# Reading a mixed surface: a minibinder against a HicB-like antitoxin domain

## F42 and its surroundings

The most distinctive residue of this site is F42, an aromatic side chain exposed on a strand of the target. The target is a HicB-like antitoxin domain from Bacteroidales; antitoxins of this kind neutralize a partner toxin. Around F42 lie W34, another exposed aromatic, the acidic D44, and the polar S25 and S43. A target helix contributes E57, A58, L61 and H62, and a loop near the far end adds Y121, R122, S123 and K125.

Target sequence: MKNSEYHRKLAADVMEKRKLKAVISGGKDLYGVWIEDVKGIFSDGETLEQTKHNLQEAIQLHIQGEDEADIPEALRGEYEIEYTFDISGFLKYYSTFISFAAMKEITGIAQKQLWSYVNGYRSPKKETSEKIINGVNAFCKELSQVQFR

The binder is a 72-residue minibinder with two long helices joined by an acidic loop.

Starting binder sequence: NRKLRERLKELKEPNEHIYEEFMEIQSLLDDDDDDDEDGEERRERLAEKREKVFAEAREIMRILRELLRAMQ

A model of the two together, with the target as the first chain:
């Protein structure tokens, strides 16, 4: 077996590193964030950057000073944090540069409903979530096909 | 140092309870599609509880930082 197969196997192992799923959500004043598979790891922040930083600190505070046997298995060794949005977090972030009026045109969702999702007062049902996602995807596809002279 | 480590462990269990309360709140928000006045009041209470949960988490993190600094 040649060096090229060794390198492919090594790359596959790196790509299969454990992934901790973090969910970024909206809220009235702050984003919220948590790890789905590890109890007690959650935080918040004013911006996405600060929110991710605060989550990383929460992980370190969770394991620092603990014996290895007391550290949750998911946090032992190497891992990557995979950040995802729920609908609330997605809308909260993108409302900073896409108006609710524009987002209504993109998604078909009334502005008052969009506002309530951004601020965490309502959680959209599956059907509404799909409508939002489909509208965003359709808009992104249309935009990507724009040609300039 | 032993007393500080005992204090550190005493904070871990409350933090997990707060996380579990947060997850319950999230589950209740995900299932709610009632638009009447009673539903709106319920959602407002859940949103307020959600904010309080994050505030409690921040306080626990502040105390943990203080304890770990003292252990150095």
């Amino acid at each position: 077996m040649k060096n090229s197969e060794y390198h492919r196997k090594l790359a596959a192992d790196v790509m299969e590193k454990r992934k901790l799923k973090a969910v970024i959500s909206g809220g009235k004043d702050l984003y919220g964030v948590w790890i789905e598979d590890v109890k007690g790891i959650f935080s918040d922040g004013e911006t996405l950057e600060q929110t991710k930083h605060n989550l990383q600190e929460a992980i370190q505070l969770h394991i620092q000073g603990e014996d290895e046997a007391d550290i949750p298995e998911a946090l032992r060794g190497e891992y990557e944090i995979e950040y995802t949005f729920d609908i609330s977090g997605f809308l909260k972030y993108y409302s900073t540069f896409i108006s609710f009026a524009a987002m209504k045109e993109i998604t078909g969702i009334a502005q008052k409903q969009l506002w309530s999702y951004v601020n965490g007062y309502r959680s959209p049902k599956k059907e509404t979530s799909e409508k939002i996602i489909n509208g965003v995807n359709a808009f992104c596809k249309e935009l990507s096909q724009v040609q300039f002279r | 140092n032993r007393k500080l480590r005992e204090r550190l462990k005493e904070l871990k269990e409350p933090n997990e309870h707060i996380y579990e309360e947060f997850m319950e709140i999230q589950s209740l928000l995900d299932d709610d599609d009632d638009d009447d006045e009673d539903g709106e009041e319920r959602r407002e209470r859940l949103a307020e509880k959600r904010e309080k949960v994050f505030a409690e988490a921040r306080e626990i993190m502040r105390i943990l930082r203080e304890l770990l600094r003292a252990m150095q």

In the starting model, I18, Y19, V53, F54 and A57 of the binder all met F42. F22 and M23 covered W34, while R50, R58 and R65 reached S25, D44 and E57. Everything here is computed, not measured: the structures are models, and each change in binding is a shift in the score that a structure prediction model gave the variant's interface. Whether any of these proteins binds in reality is unknown. Each design below carried one mutation and was compared with the running best, which at first was the starting binder.

## The acidic helix end and the Y121–R122 loop

The first design carried K12→Q. K12 sits on the binder's first helix, where it made only light contact with the target's H62, E66 and D70. The mutation ranked worse than the running best, which stayed unchanged. Q12 did form modelled H-bonds to H62, through both its side chain and its backbone, and the binder's R5 and K9 picked up contacts with E66 and D67. The likely cost was charge: glutamine is neutral, and this patch of the target is acidic.

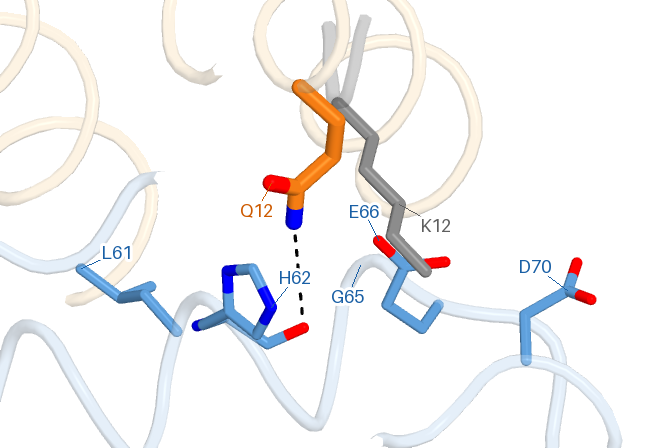
Close-up of K12→Q, with the old side chain in gray, the new one in orange and the target's L61, H62, G65, E66 and D70 in blue. Throughout, dashed lines are the polar contacts of just the one model drawn; the text counts only contacts that most of the models share.

The next design carried R43→W. R43, on the binder's second helix, lay against the target's R122 despite their like charges. Computed binding went down, and R43 was kept. W43 rested on both Y121 and R122, and the binder's L29 gained contacts with Y121 and S123. On paper this looks like an improvement, with a charge clash removed and an aromatic surface added, so the contacts do not explain the result.

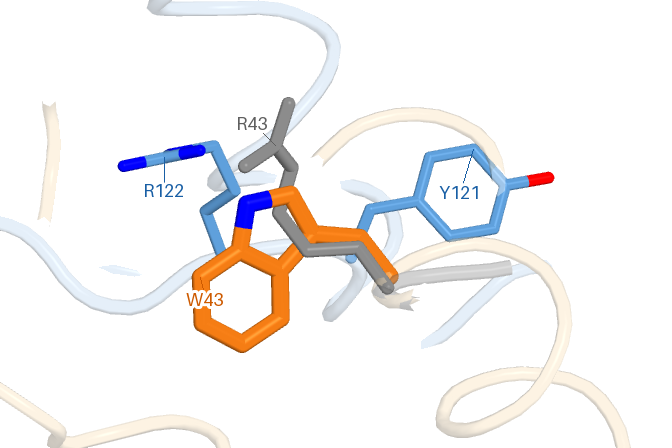
Close-up of R43→W beside the target's Y121 and R122.

## The strand residues D44, F42 and S25

R58→N came next. R58, on the second helix, made a salt bridge with the target's D44. The asparagine version was inferior by the score and was set aside. N58 still reached D44 with an H-bond, but a neutral side chain cannot form a salt bridge, and that loss probably outweighed the contact that remained.

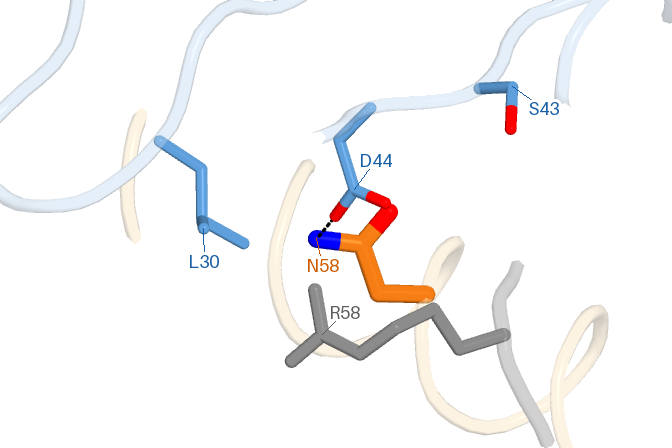
Close-up of R58→N near the target's L30, S43 and D44.

A further design tested F54→L. F54 lay across G32, F42, S43 and D44 of the target, one of the broadest contacts in the interface. The leucine is expected to reduce affinity, so F54 stayed. L54 touched F42 alone. Leucine is smaller than phenylalanine and has no aromatic ring, which probably left part of this surface uncovered.

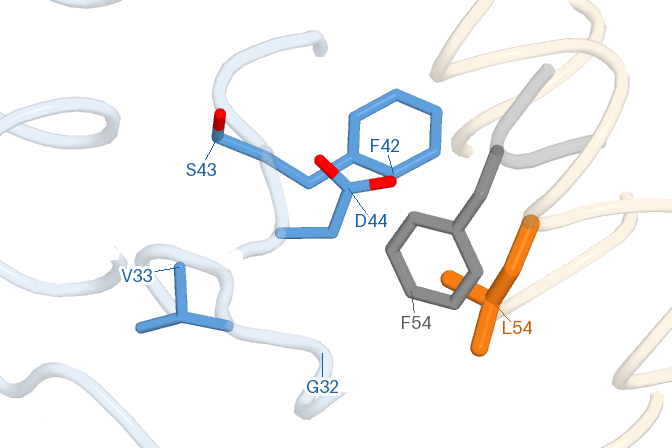
Close-up of F54→L over the target's G32, V33, F42, S43 and D44.

R50→N changed a residue that formed H-bonds to S25 and to the backbone of G26. This design ranked lower than the running best, and the mutation was not carried forward. N50 had no steady contact with the target. Elsewhere, the binder's F22 gained contact with F42, while its E51 came close to the like-charged D29. Asparagine was probably too short to replace what the long arginine had reached.

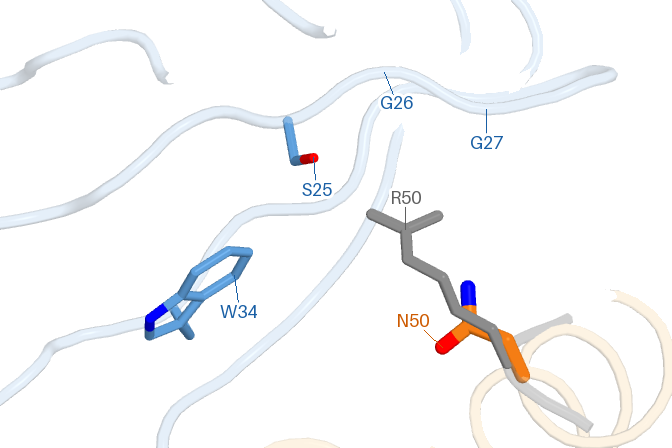
Close-up of R50→N near the target's S25, G26, G27 and W34.

## The helix flank at E57 and the loop at S123

R65→Y removed an arginine that made a salt bridge with E57 on the target's helix. By the score, the design was level with the running best, and R65 was retained. Y65 turned to other partners, A58, L61 and the backbone of F42, while the binder's R69 took up a salt bridge with E57. Other contacts were lost, including R50's H-bond to S25. The replacement charge from R69 may have helped to balance the account.

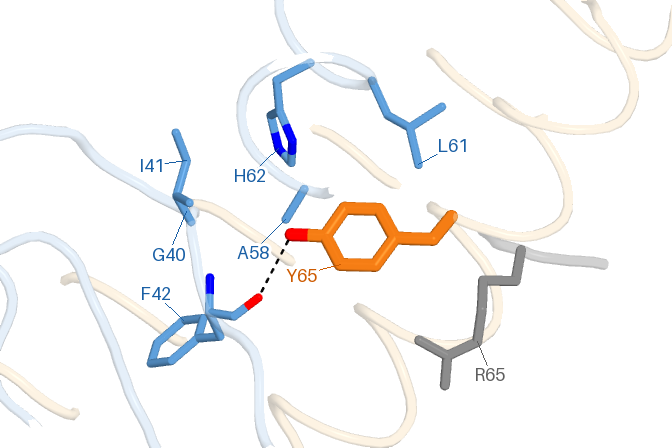
Close-up of R65→Y, with the old binder laid onto the new pose, near the target's G40, I41, F42, A58, L61 and H62.

D30→L was tried near the end of the first helix, where D30 formed an H-bond to S123. Predicted affinity was essentially unchanged, and D30 stayed in place. L30 lay against S123 instead, so a polar contact had been exchanged for a nonpolar one at the same residue, which may be why little was gained or lost.

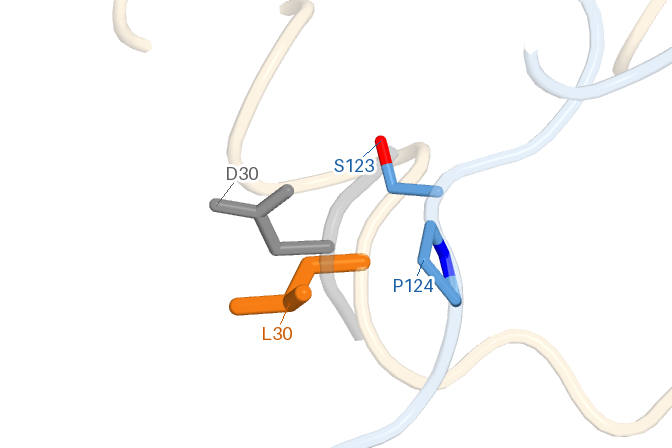
Close-up of D30→L beside the target's S123 and P124.

## Between G40, F42 and S43

N15→M altered a first-helix residue whose side chain formed an H-bond to the backbone of G40. This design ranked better and became the new running best. M15 gave up that H-bond and lay against F42, even as R50 lost its H-bond to S25. A flexible, nonpolar side chain suits an exposed aromatic ring, and this is the probable source of the gain.

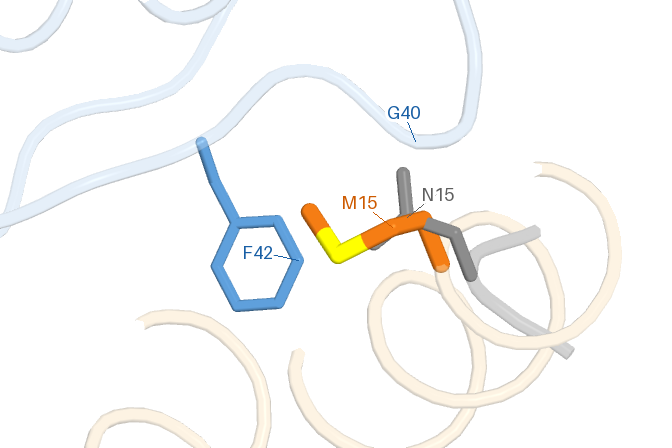
Close-up of N15→M near the target's G40 and F42.

With M15 in place, F54→L was tried again. F54 still covered G32, F42, S43 and D44. The leucine again ranked worse, and phenylalanine was kept. L54 held on to F42 and D44 but lost G32 and S43, while the binder's Q26 gained contact with W34. The smaller side chain again seems to have covered too little, even with M15 nearby.

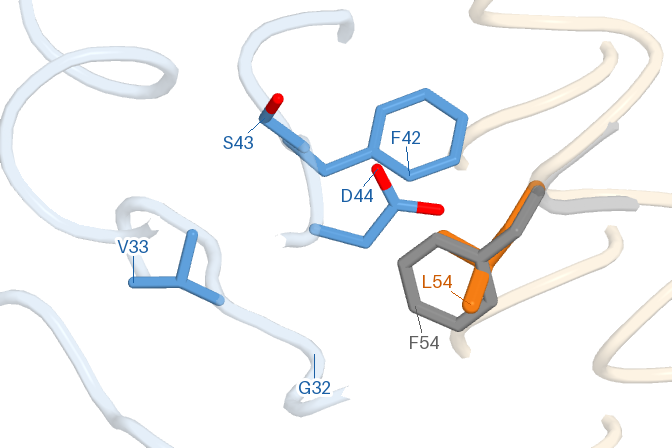
Close-up of F54→L, on the binder carrying M15, over the target's G32, V33, F42, S43 and D44.

M61→K replaced a second-helix methionine that rested on A58 and L61. Computed binding went up, and K61 joined M15 in the running best. The lysine kept both of those contacts and added H-bonds to S43 and to the backbone of F42. Its long chain probably served the nonpolar surface while its charged end met polar groups that methionine could not satisfy.

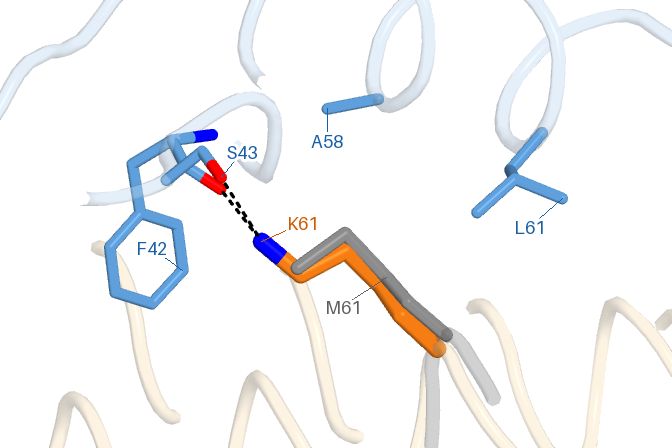
Close-up of M61→K near the target's F42, S43, A58 and L61.

A57→I enlarged a small second-helix residue that already touched F42. The design was inferior by the score, and A57 was restored. I57 also touched F42, but M15 lost its contact with that ring, K12 lost an H-bond to the backbone of Q64, and D35 lost its salt bridge with R122. The added bulk probably crowded a place that was already well filled.

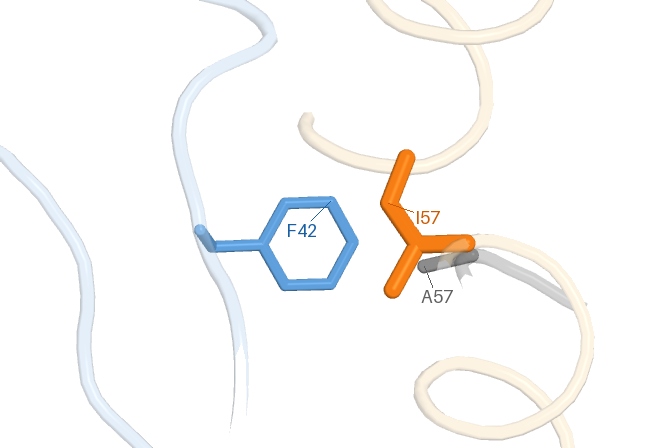
Close-up of A57→I against the target's F42.

## The W34 side and the acidic loop

Q26→H changed a residue that only grazed S25, W34, D86 and S123. It ranked about level with the running best, and Q26 remained. H26 settled against W34 and D30 regained S123, but D31 lost its contacts with Y117 and S123. These exchanges may roughly have cancelled out.

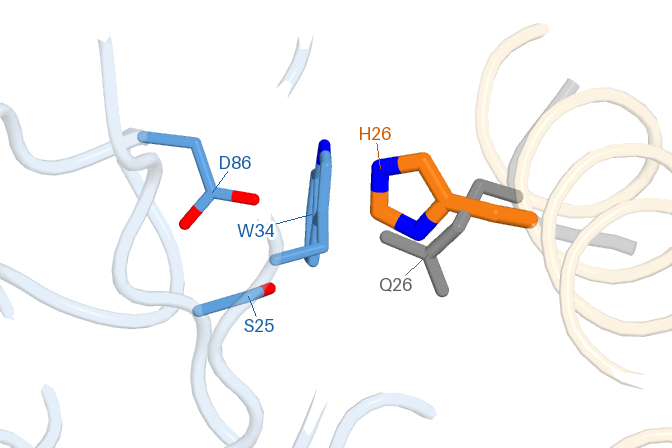
Close-up of Q26→H near the target's S25, W34 and D86.

D32→V fell in the acidic loop, where D32 came only lightly near K125. This design is expected to enhance affinity, and V32 entered the running best. Yet V32 itself made no steady contact with the target. Around it, K12 gained an H-bond to the backbone of L61, Q26 met W34 and D34 met R122, while D31 lost its contacts with Y117 and S123. The gain may be indirect, but the contacts do not settle why it arose.

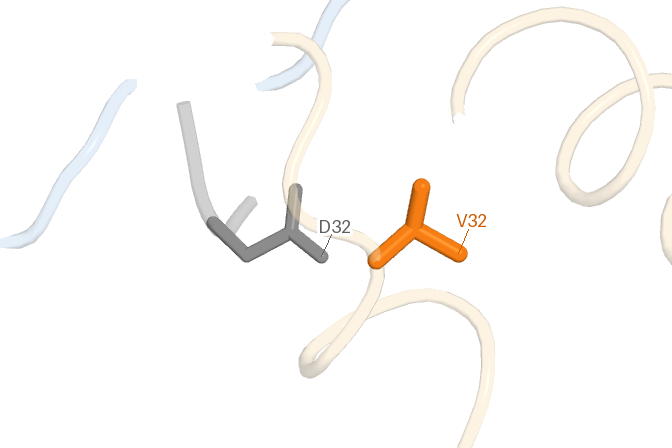
Close-up of D32→V, with the old binder laid onto the new pose and no target residue close enough to be drawn.

M23→N replaced a first-helix methionine that lay against W34. The result was far worse than the running best, and M23 was kept. The whole modelled pose shifted: N23 now met K39 and the backbone of G40, Y19 moved to H62, and R5, L8 and K12 each lost contacts at the acidic end of the site. A short polar side chain is a poor match for an exposed tryptophan, and losing that anchor may have let the binder move.

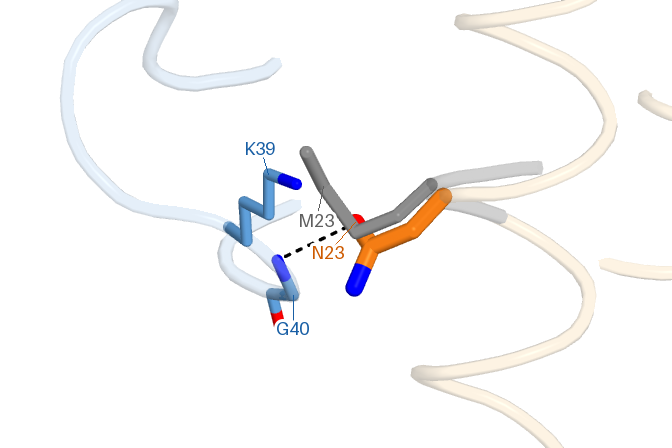
Close-up of M23→N, with the old binder laid onto the new pose, near the target's K39 and G40.

D35→L removed a loop aspartate that made salt bridges with both R122 and K125. Even so, the score hardly moved, and D35 was left in place. L35 only brushed K125. A cost would have been expected from the lost charge pairing, and the contacts do not show what offset it.

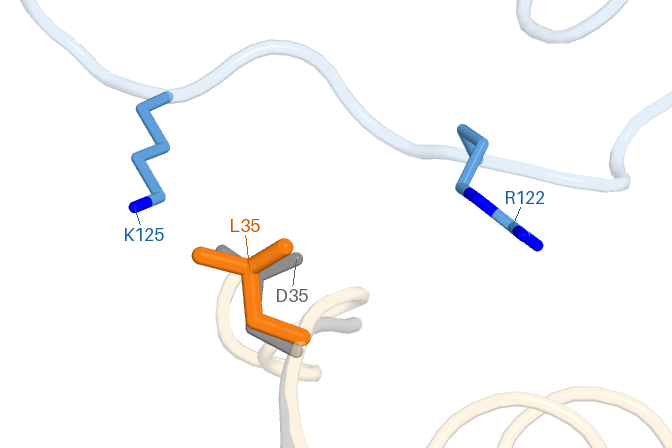
Close-up of D35→L beside the target's R122 and K125.

A47→I enlarged a second-helix alanine that had no steady contact with the target in the running best. Predicted binding stayed about the same, and alanine was retained. I47 came only lightly near K28 and G120, so the extra bulk probably found little surface to cover.

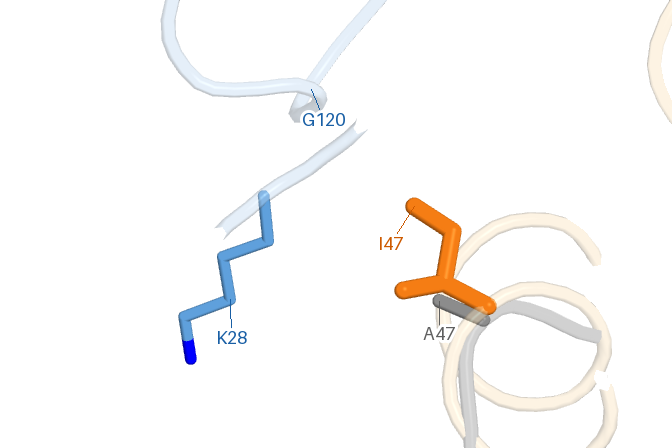
Close-up of A47→I near the target's K28 and G120.

## The finished interface

The overall best design carried N15→M, M61→K and D32→V, and ranked far better than the starting binder. M15 and K61 worked on either side of F42, while V32 sat in the loop without touching the target.

Final binder sequence: NRKLRERLKELKEPMEHIYEEFMEIQSLLDDVDDDDEDGEERRERLAEKREKVFAEAREIKRILRELLRAMQ

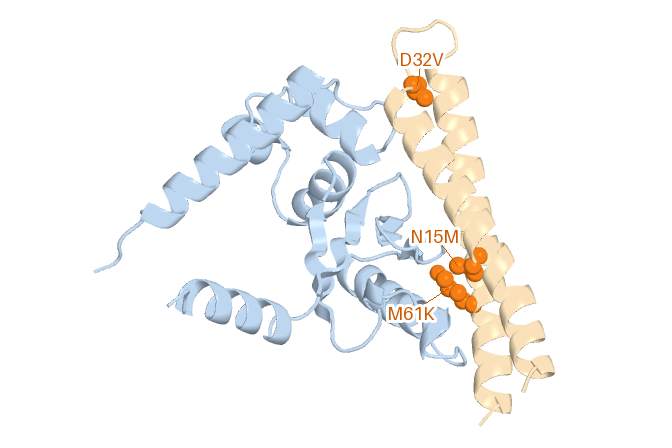
The whole final complex, with the target in pale blue, the binder in pale orange and the side chains that differ from the start as orange spheres.

## What this target wants from a binder

The predictions favor a nonpolar core over the two exposed aromatics. F42 wants the full phenylalanine at 54, since leucine ranked worse on two backgrounds, and a flexible nonpolar residue such as methionine at 15. It also wants position 57 kept small, because isoleucine there came with losses around it. W34 wants a nonpolar side chain at 23; asparagine there was the most damaging mutation tried.

Around that core, the predictions favor long, positively charged side chains: R58 for D44, R50 for S25 and the backbone of G26, K12 near the acidic end of the helix, and K61 for S43 and the backbone of F42. Short or neutral replacements ranked worse at 12, 50 and 58. R43 also outranked tryptophan, though the reason is unclear.

Positions 26, 30, 35, 47 and 65 tolerated the one change tried at each, so they look like places for adjustment rather than anchors. Valine at 32 helped for reasons the contacts leave open, and is better treated as an observation than as a rule. Above all, the predictions advise against trimming the side chains that cover F42 and W34, and against crowding the small residue between them and the rest of the helix.